# A minibinder against beta-crystallin B3

Beta-crystallin B3 belongs to a family of structural proteins of the eye lens. The version used here came from perching birds (Passeriformes).

Target sequence: MTEQQSPPEQMATGEGAGERGGTYKVTLYELENFQGKRCELTEELPNITEKEMEKVGSIQVESGPWLGFERQAYAGEQFVLEKGDYPRWDSWSNSHSSDSLMSIRPIQIDSADHKIHLFENAGYTGRKMEIVDDDVPSLWAHGFQDRVASVKALNGTWVGYEYPGYRGRQHVFEKGEYRHWNEWDANQPLIQSVRRVRDQQWHQRGSFENS

The starting binder, 73 residues long: PPRRTFNIKVNGKLTEDEIEGIKIFLEMLEKGEVAKGSTVLIRIGDKEEMIIFTPENREEIKEKLREILKKYQ

Co-folded model of the target and the binder:
């Protein structure tokens, strides 16, 4: 991202080459502090071994955002990688439970508008919380203490966290419907804070029309 | 639909939530609502299987899930 971007015109339908080829770049390093063997990516990588890399010790995100995964094939703990430098595994692992990152893909945010519905029970039932263009550092403050078991991300891309204050394991919600918590690779229906995934392209536009 | 990673975990007797999740996933498989290339993780106790969904293995995955429902509730 060098200058102003106009992502709304290109957000619809999947994506144009310009959005991916011109807007996503990440460099993976085998060792901490950007040392050792390196690999530059502009598209998804389902297994780092395809680039002859055995591990990832640090990451530089030139343009993103990207979603990293503990295991190959986009499985396991999720790591949100926004533009910036990540000199050690604990800078991207919010839970600090694993130092493994084996797959990575771009996060293609569909809209500058962000709307999400959280539901207490699977199948979009029980108590419902609607969040519009905002971040919620504590679902407890809104009476959502027990569980989130289904989700409708109406637009934008969101990150849910196990604990208040954006702590613990991360689960990304892209535009779409998640009828049960097993659809976001979770072992339990636990989310206590939610925020929007940051994308510099959208932040440079200023105000947007909402629906 | 976008590719997703589905996590089916079984530790002894299934809870009502787990049964509901398996039934929902079976319904999605039947209706063609699971994207090709999605990752399906099935963990039974200490054993885990990772399956990359394709239309060709849909019935195999459905059968595995039905067996889990029969055996564990």
């Amino acid at each position: 991202m060098t200058e102003q971007q106009s992502p709304p015109e290109q957000m619809a339908t999947g994506e144009g080459a310009g959005e991916r080829g011109g807007t996503y770049k990440v460099t993976l390093y085998e060792l901490e502090n950007f040392q050792g063997k390196r690999c530059e990516l502009t598209e998804e990588l389902p297994n780092i071994t395809e680039k002859e890399m055995e591990k990832v010790g640090s990451i530089q995100v030139e343009s993103g955002p990207w979603l990293g995964f503990e295991r190959q094939a986009y499985a396991g703990e999720q790591f949100v990688l926004e533009k910036g430098d990540y000199p050690r595994w604990d800078s991207w692992s919010n839970s600090h439970s694993s130092d493994s990152l084996m797959s990575i893909r771009p996060i293609q945010i569909d809209s500058a508008d962000h709307k999400i519905h959280l539901f207490e029970n699977a199948g979009y039932t029980g108590r419902k919380m609607e969040i519009v263009d905002d971040d919620v550092p504590s679902l407890w403050a809104h009476g959502f203490q027990d569980r989130v078991a289904s989700v409708k991300a109406l637009n934008g891309t969101w990150v849910g966290y196990e604990y208040p204050g954006y702590r613990g394991r991360q689960h990304v919600f892209e535009k779409g419907e998640y009828r049960h918590w097993n659809e976001w690779d979770a072992n339990q229906p636990l989310i206590q804070s939610v925020r929007r995934v940051r994308d510099q392209q959208w932040h440079q536009r200023g105000s947007f029309e909402n629906s | 639909p976008p590719r997703r990673t589905f996590n089916i975990k079984v530790n002894g007797k299934l809870t009502e939530d787990e049964i509901e999740g398996i039934k929902i996933f079976l319904e999605m498989l039947e209706k063609g609502e699971v994207a090709k290339g999605s990752t399906v993780l099935i963990r039974i106790g200490d054993k885990e299987e990772m399956i990359i969904f394709t239309p060709e293995n849909r019935e195999e995955i459905k059968e595995k899930l039905r067996e889990i429902l029969k055996k564990y509730q």

The site centred on the target's stretch from Glu174 to Pro189, which ran through a strand, a short helix and neighbouring loops. Around it lay the loop from Arg71 to Ala75, along with Glu44, Arg105, Ala122 and Arg147. All structures and changes in binding described here came from computation, not experiment.

Each mutant was made from, and compared with, the best design up to that point, called the parent sequence. Mutations were always in the binder.

## The binder's sheet and leading loop

A mutant with isoleucine in place of Val40 was predicted to bind about as tightly as the parent sequence, and was not kept. Neither side chain at this second-strand position made steady contact with the target, so the extra carbon apparently had little to act on.

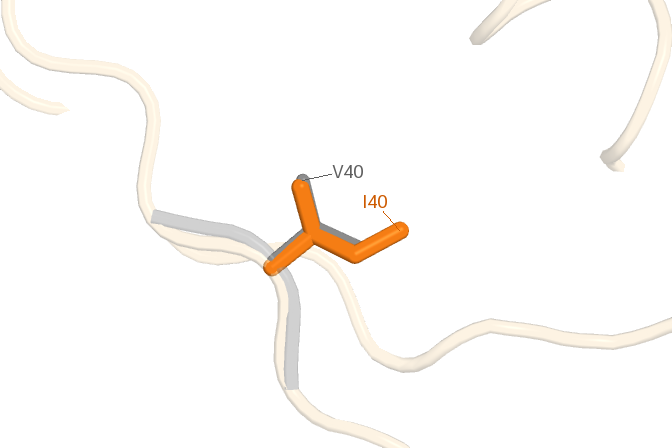
Isoleucine in place of Val40, with the old side chain gray and the new one orange; target residues, blue in other close-ups, are too distant to appear. Dashes in these pictures mark polar contacts in a single prediction; the text goes by what most predictions agree on, which may be fewer bonds.

With glutamate in place of Arg3 and serine in place of Met50, the modelled interaction got weaker. Reversing the charge in the leading loop removed a salt bridge to the target's Glu44, while the short serine lost methionine's light contact with the Arg71 to Ala75 loop. The binder's Thr5 also lost its hydrogen bonds to the target's backbone. Either mutation could have been responsible.

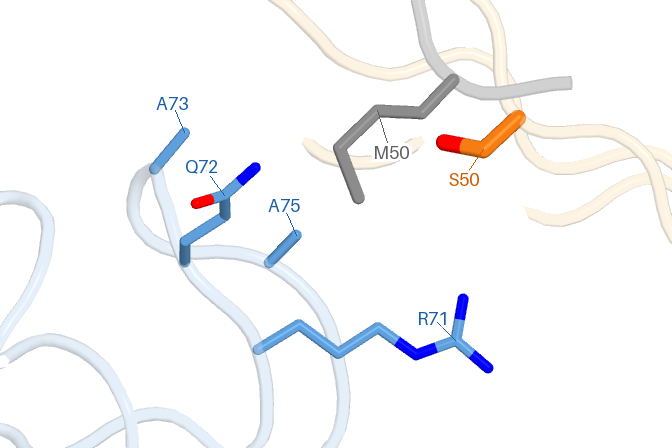
Serine in place of Met50, beside the target's Arg71, Gln72, Ala73 and Ala75.

Tyrosine in place of Ile8, together with leucine in place of Glu48, gave a poorer predicted binder. Tyrosine lay against the target's Asn182 as isoleucine had, but uncharged leucine could not sustain the salt bridge to the target's Arg71. That was a plausible cost, though the binder's Gly21 also lost its backbone hydrogen bond to Asn182.

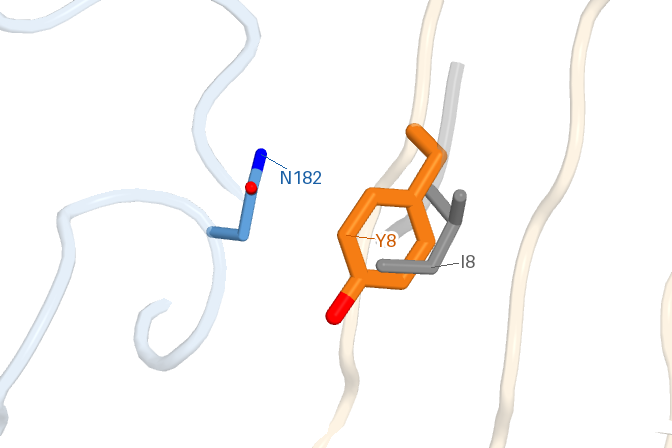
Tyrosine in place of Ile8, next to the target's Asn182.

## The first helix near His180

A mutant with glutamine in place of Glu18 and tyrosine in place of Gly21 was predicted to bind far more weakly. Position 18 had no steady target contact before or after. Tyrosine rested on the target's His180 and Asn182, but glycine's backbone hydrogen bond to Asn182 disappeared, as did contacts from the binder's Thr5 and Phe6. Glycine lets a helix approach very closely, and a large ring may have wedged the proteins apart.

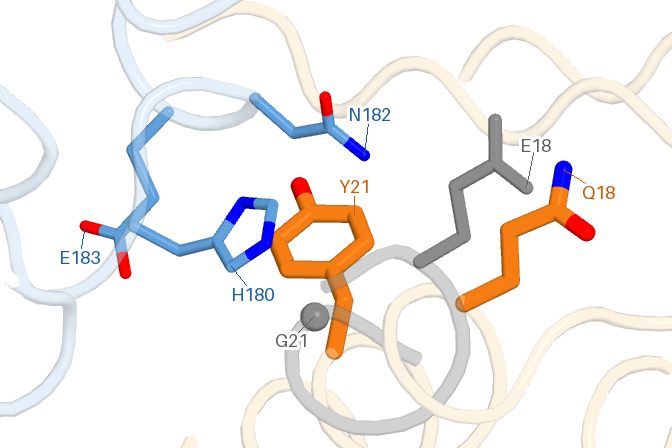
Tyrosine in place of Gly21 and glutamine in place of Glu18, with the target's His180, Asn182 and Glu183.

Putting tyrosine in place of both Asp17 and Glu48 made the modelled interaction much weaker. These acids had formed salt bridges with the target's Arg147 and Arg71, respectively. The mutant could not be placed reliably on the target, so its contacts were unknown. Lost charge and added bulk were both possible causes.

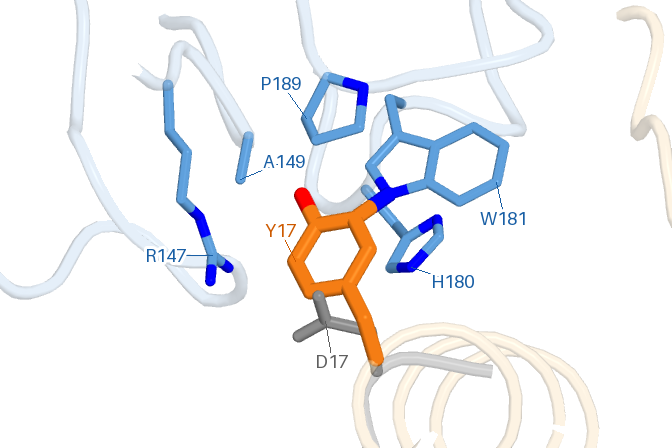
Tyrosine in place of Asp17, with the target's Arg147, Ala149, His180, Trp181 and Pro189.

## The strands facing Ala75 and Asp185

Histidine in place of Met50 produced a poorer predicted binder. Methionine had brushed the target's Arg71, Gln72, Ala73 and Ala75, whereas histidine grazed only Arg71 and Ala75, and the binder's Thr5 no longer packed against Ala75. A flexible, nonpolar chain may have suited this loop better than a rigid, polar ring.

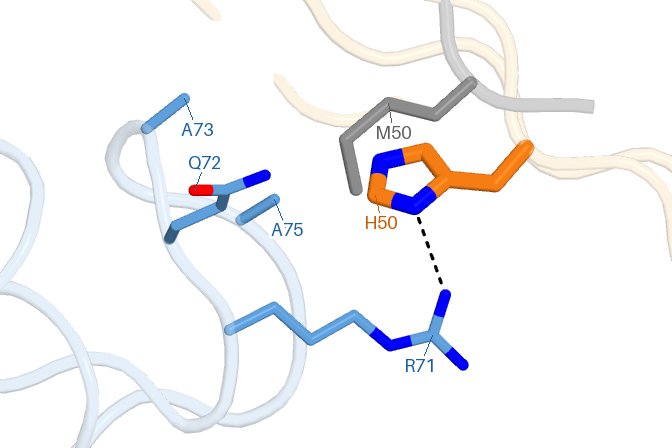
Histidine in place of Met50, near the target's Arg71, Gln72, Ala73 and Ala75.

Predicted binding fell sharply with threonine in place of Arg4 and aspartate in place of Asn7. Arginine had hydrogen-bonded to the target's Glu177 backbone, lain against Tyr178 and formed a salt bridge with Glu183; short threonine only skimmed the last two. Aspartate kept asparagine's backbone pairing with the target's Asn182 but lost the hydrogen bonds to Asp185 and Asn187. It also set a negative charge beside Asp185, so both mutations had plausible costs.

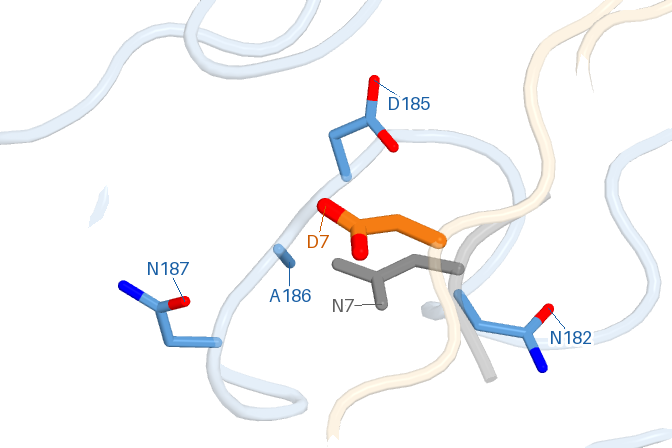
Aspartate in place of Asn7, among the target's Asn182, Asp185, Ala186 and Asn187.

The mutant carrying isoleucine in place of both Glu27 and Thr39 was predicted to bind more weakly. Glu27's salt bridge to the target's Arg179 vanished. At position 39, a hydrogen bond to the target's Ala73 backbone gave way to packing against Ala75. Nonpolar contact seemed not to repay the lost polar bonds.

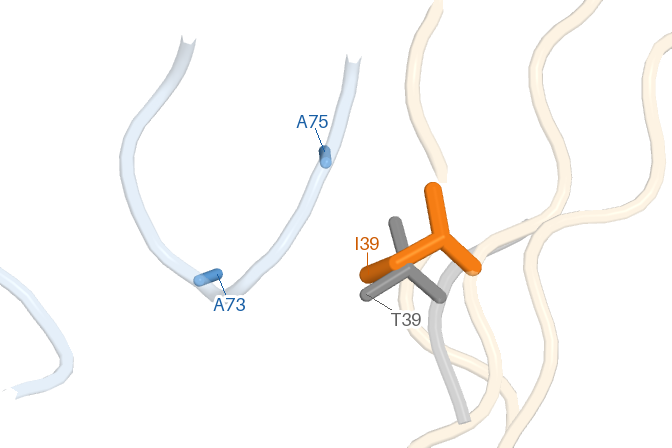
Isoleucine in place of Thr39, beside the target's Ala73 and Ala75.

With lysine in place of Arg4, the modelled interaction got stronger, and this mutant became the parent sequence. Lysine, also long and positive, kept arginine's contacts with the target's Glu177, Tyr178 and Glu183. The only new feature was the binder's Arg3 sitting near the like-charged Arg105 of the target, so the contacts did not explain the gain.

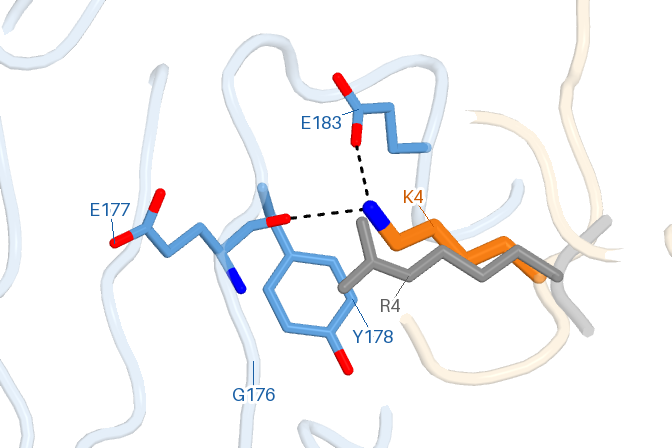
Lysine in place of Arg4, with the target's Gly176, Glu177, Tyr178 and Glu183.

Aspartate in place of Asn7, this time with serine in place of Asp17, made a much poorer predicted binder. Aspartate again faced the target's negative Asp185, and the binder's Thr5 again lost its backbone pairing with that residue. Serine hydrogen-bonded to the target's Trp181 but gave up the salt bridge to Arg147. Repulsion at position 7 fitted both mutants with aspartate there, although neither tested it alone.

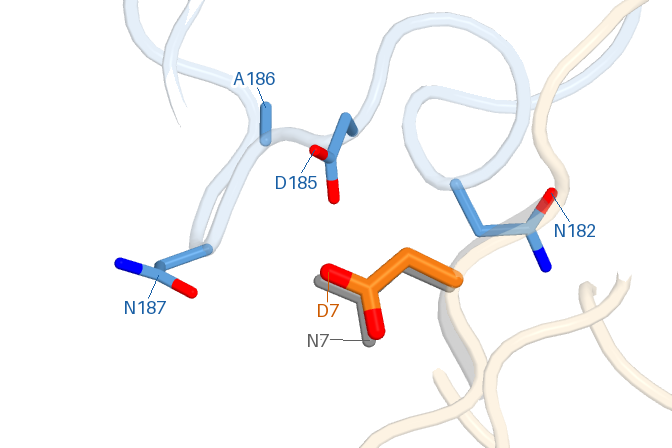
Aspartate in place of Asn7, facing the target's Asn182, Asp185, Ala186 and Asn187.

## The flanks at Glu44, Ala73 and Arg179

When asparagine stood in place of Arg3 and glutamine in place of Glu27, the modelled interaction weakened. Neither neutral amide held a steady contact, so the salt bridges to the target's Glu44 and Arg179 were lost. The binder's Glu33 paired with Arg179 instead, but Thr5 came away from the target's Asp185.

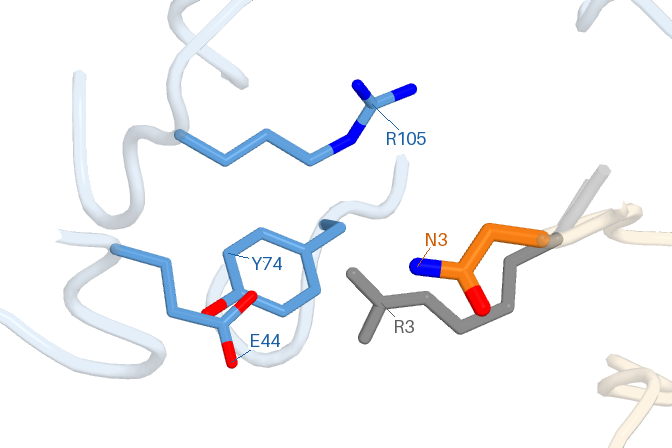
Asparagine in place of Arg3, with the target's Glu44, Tyr74 and Arg105.

A mutant with leucine in place of Thr39 was predicted to bind more weakly. Like isoleucine earlier, leucine packed against the target's Ala75 and lost the hydrogen bond to the Ala73 backbone. The binder's Thr5 also lost its contacts with this loop. As a lone mutation, it suggested that a small side chain with a hydroxyl suited the position better than a larger nonpolar one.

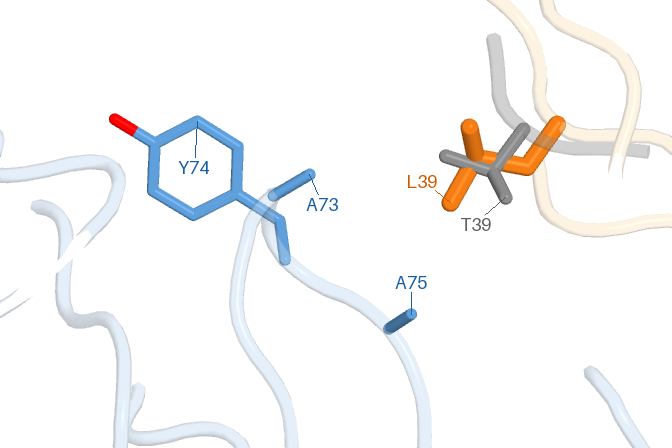
Leucine in place of Thr39, near the target's Ala73, Tyr74 and Ala75.

Lysine in place of Arg3, paired with alanine in place of Glu27, gave a poorer predicted binder. Despite its positive charge, lysine did not keep the salt bridge to the target's Glu44, perhaps for want of arginine's reach. Alanine could not pair with the target's Arg179, and the binder's Thr5 again left Asp185. Which mutation mattered more remained unclear.

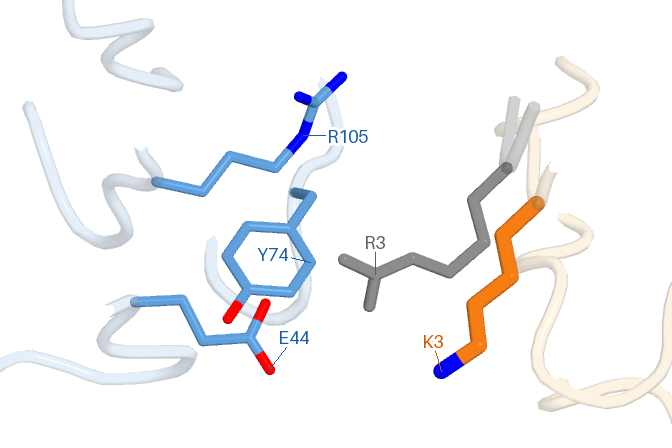
Lysine in place of Arg3, with the target's Glu44, Tyr74 and Arg105.

## The helices and first strand around Glu177 to Asn187

The mutant with aspartate in place of Glu16 and serine in place of Phe25 was predicted to bind more tightly, and became the parent sequence. Neither acid at position 16 had a steady target contact, and nor had the phenylalanine, but serine's hydroxyl hydrogen-bonded to the target's Asn182. The binder's Asn7 also moved a hydrogen bond from the target's Asp185 to the Ala186 backbone. The serine bond offered a likely explanation, though the mutations were not tested separately.

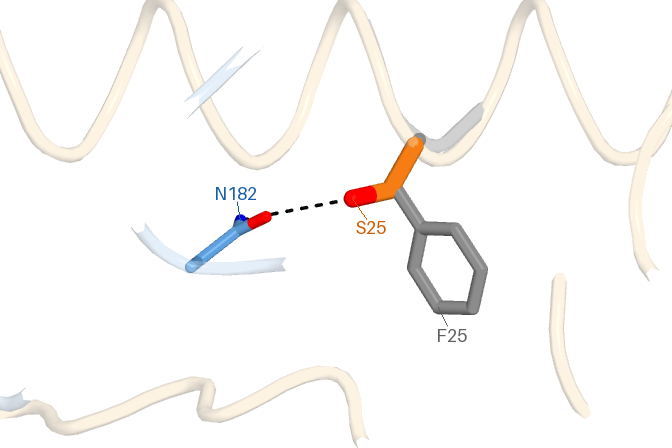
Serine in place of Phe25, beside the target's Asn182.

Leucine in place of Lys4, with lysine in place of Glu20, left predicted binding about unchanged, and the parent sequence stayed. Leucine lost the hydrogen bond to the target's Glu177 and the salt bridge to Glu183, yet packed against Tyr178 and Glu183. The new lysine settled on the target's Ala122, which glutamate had only grazed, and the binder's Thr5 gained hydrogen bonds to Gln78 and the Glu183 backbone. These gains may have offset the losses.

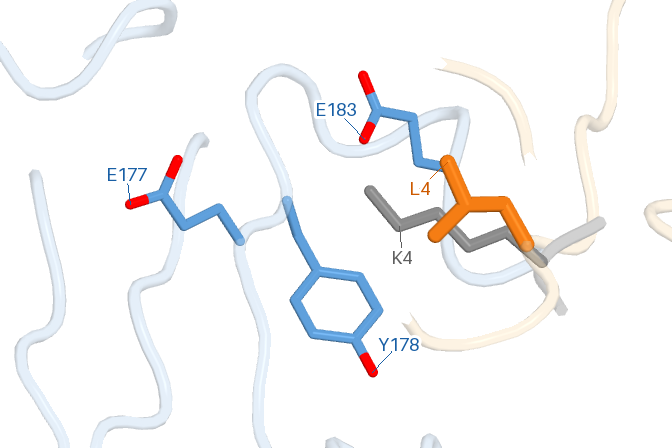
Leucine in place of Lys4, with the target's Glu177, Tyr178 and Glu183.

Glutamine in place of Lys4 and leucine in place of Ile22 together made the modelled interaction far weaker. Glutamine kept the contacts with the target's Glu177 and Tyr178, and replaced the Glu183 salt bridge with a hydrogen bond. Leucine lost isoleucine's faint touch on the target's Asn182, while the binder's Asp17 and Gly21 lost contacts with Trp181 and Asn182. Since the preceding mutant had managed without a charge at position 4, a shifted helix may have contributed, but the size of the drop was not well explained.

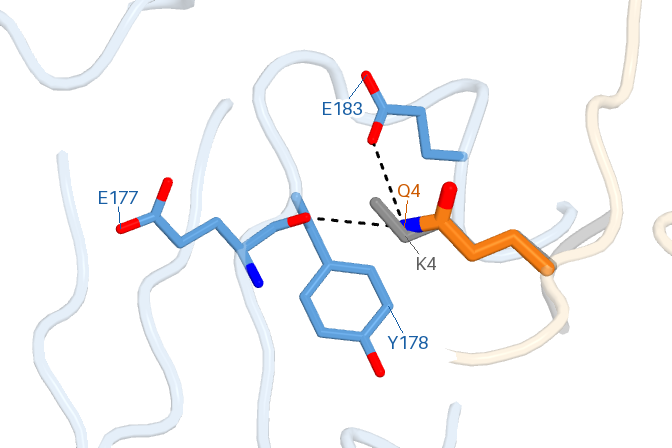
Glutamine in place of Lys4, with the target's Glu177, Tyr178 and Glu183.

Glutamate in place of Ile24 yielded a much poorer predicted binder. It packed against the target's Arg179 and His180 as isoleucine had, and even added a salt bridge to Arg179. However, the binder's Thr5 lost its backbone pairing and packing with the target's Asp185. Partly burying a charge means stripping away water, and that cost, with the disturbed strand, may have outweighed the new bridge.

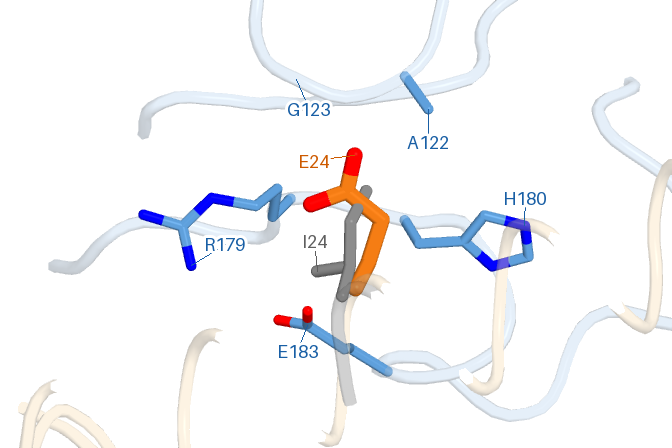
Glutamate in place of Ile24, among the target's Ala122, Gly123, Arg179, His180 and Glu183.

With arginine in place of Glu18 and lysine in place of Glu63, the binder was predicted to bind more tightly, and both mutations were kept. Glu18 had made no steady contact, but the longer arginine lay against the target's Trp181 and hydrogen-bonded to the Asn187 backbone. Position 63, in the second helix, stayed clear of the target. Arginine, which packs well on aromatic rings, was the likelier contributor, though an effect of the lysine could not be excluded.

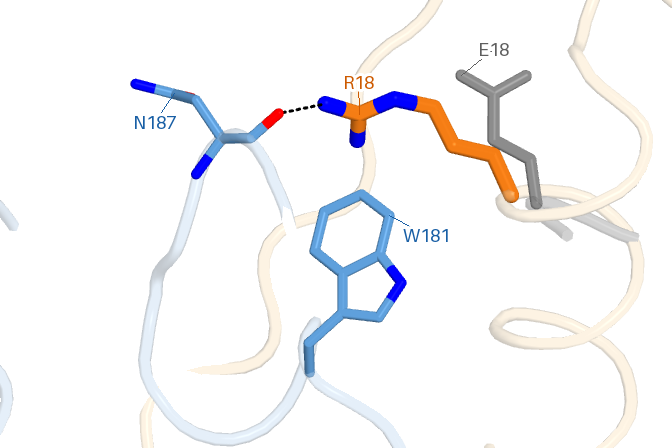
Arginine in place of Glu18, beside the target's Trp181 and Asn187.

## The interface as a whole

That last mutant was the best design overall. It carried Lys4, Asp16, Arg18, Ser25 and Lys63, and was predicted to bind far more tightly than the starting binder, with a confidently modelled interface.

Final sequence: PPRKTFNIKVNGKLTDDRIEGIKISLEMLEKGEVAKGSTVLIRIGDKEEMIIFTPENREEIKKKLREILKKYQ

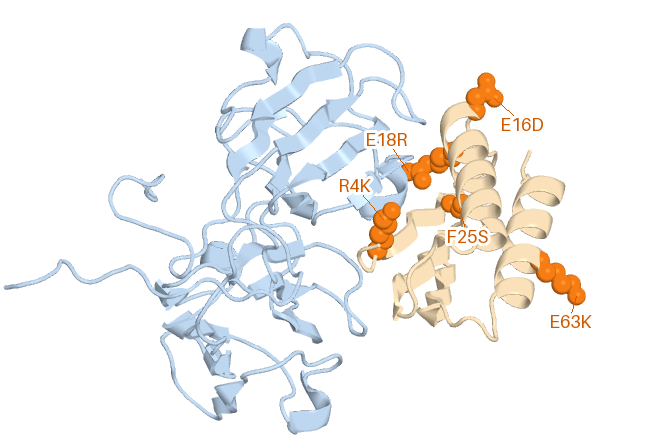
The final complex, with the target pale blue, the binder pale orange and side chains that differ from the start as orange spheres.

The predictions favored a first strand whose Thr5 and Asn7 paired with the backbone of the target's Asp185 and Asn182. Position 7 did best as a neutral amide. Lysine beat arginine at position 4, facing the target's Tyr178 and Glu183, although leucine was tolerated alongside another mutation.

On the first helix, they favored acids at 17 and 27 opposite the target's Arg147 and Arg179, arginine at 18 against Trp181, glycine at 21 and serine at 25 beside Asn182, and nonpolar isoleucine at 24. On the flanks, they favored Arg3 for the target's Glu44, Glu48 for Arg71, and Thr39 and Met50 along the loop around Ala73. Only the preferences at 4, 24, 39 and 50 rested on single mutations; the rest were inferred from pairs or from contacts.

The predictions argued against an acid at 7 or 24, a bulky ring at 21, a larger nonpolar side chain at 39, and removing the charges at 3, 17, 27 and 48. New contacts were generally favored when they came from previously idle positions and left the strand pairing intact.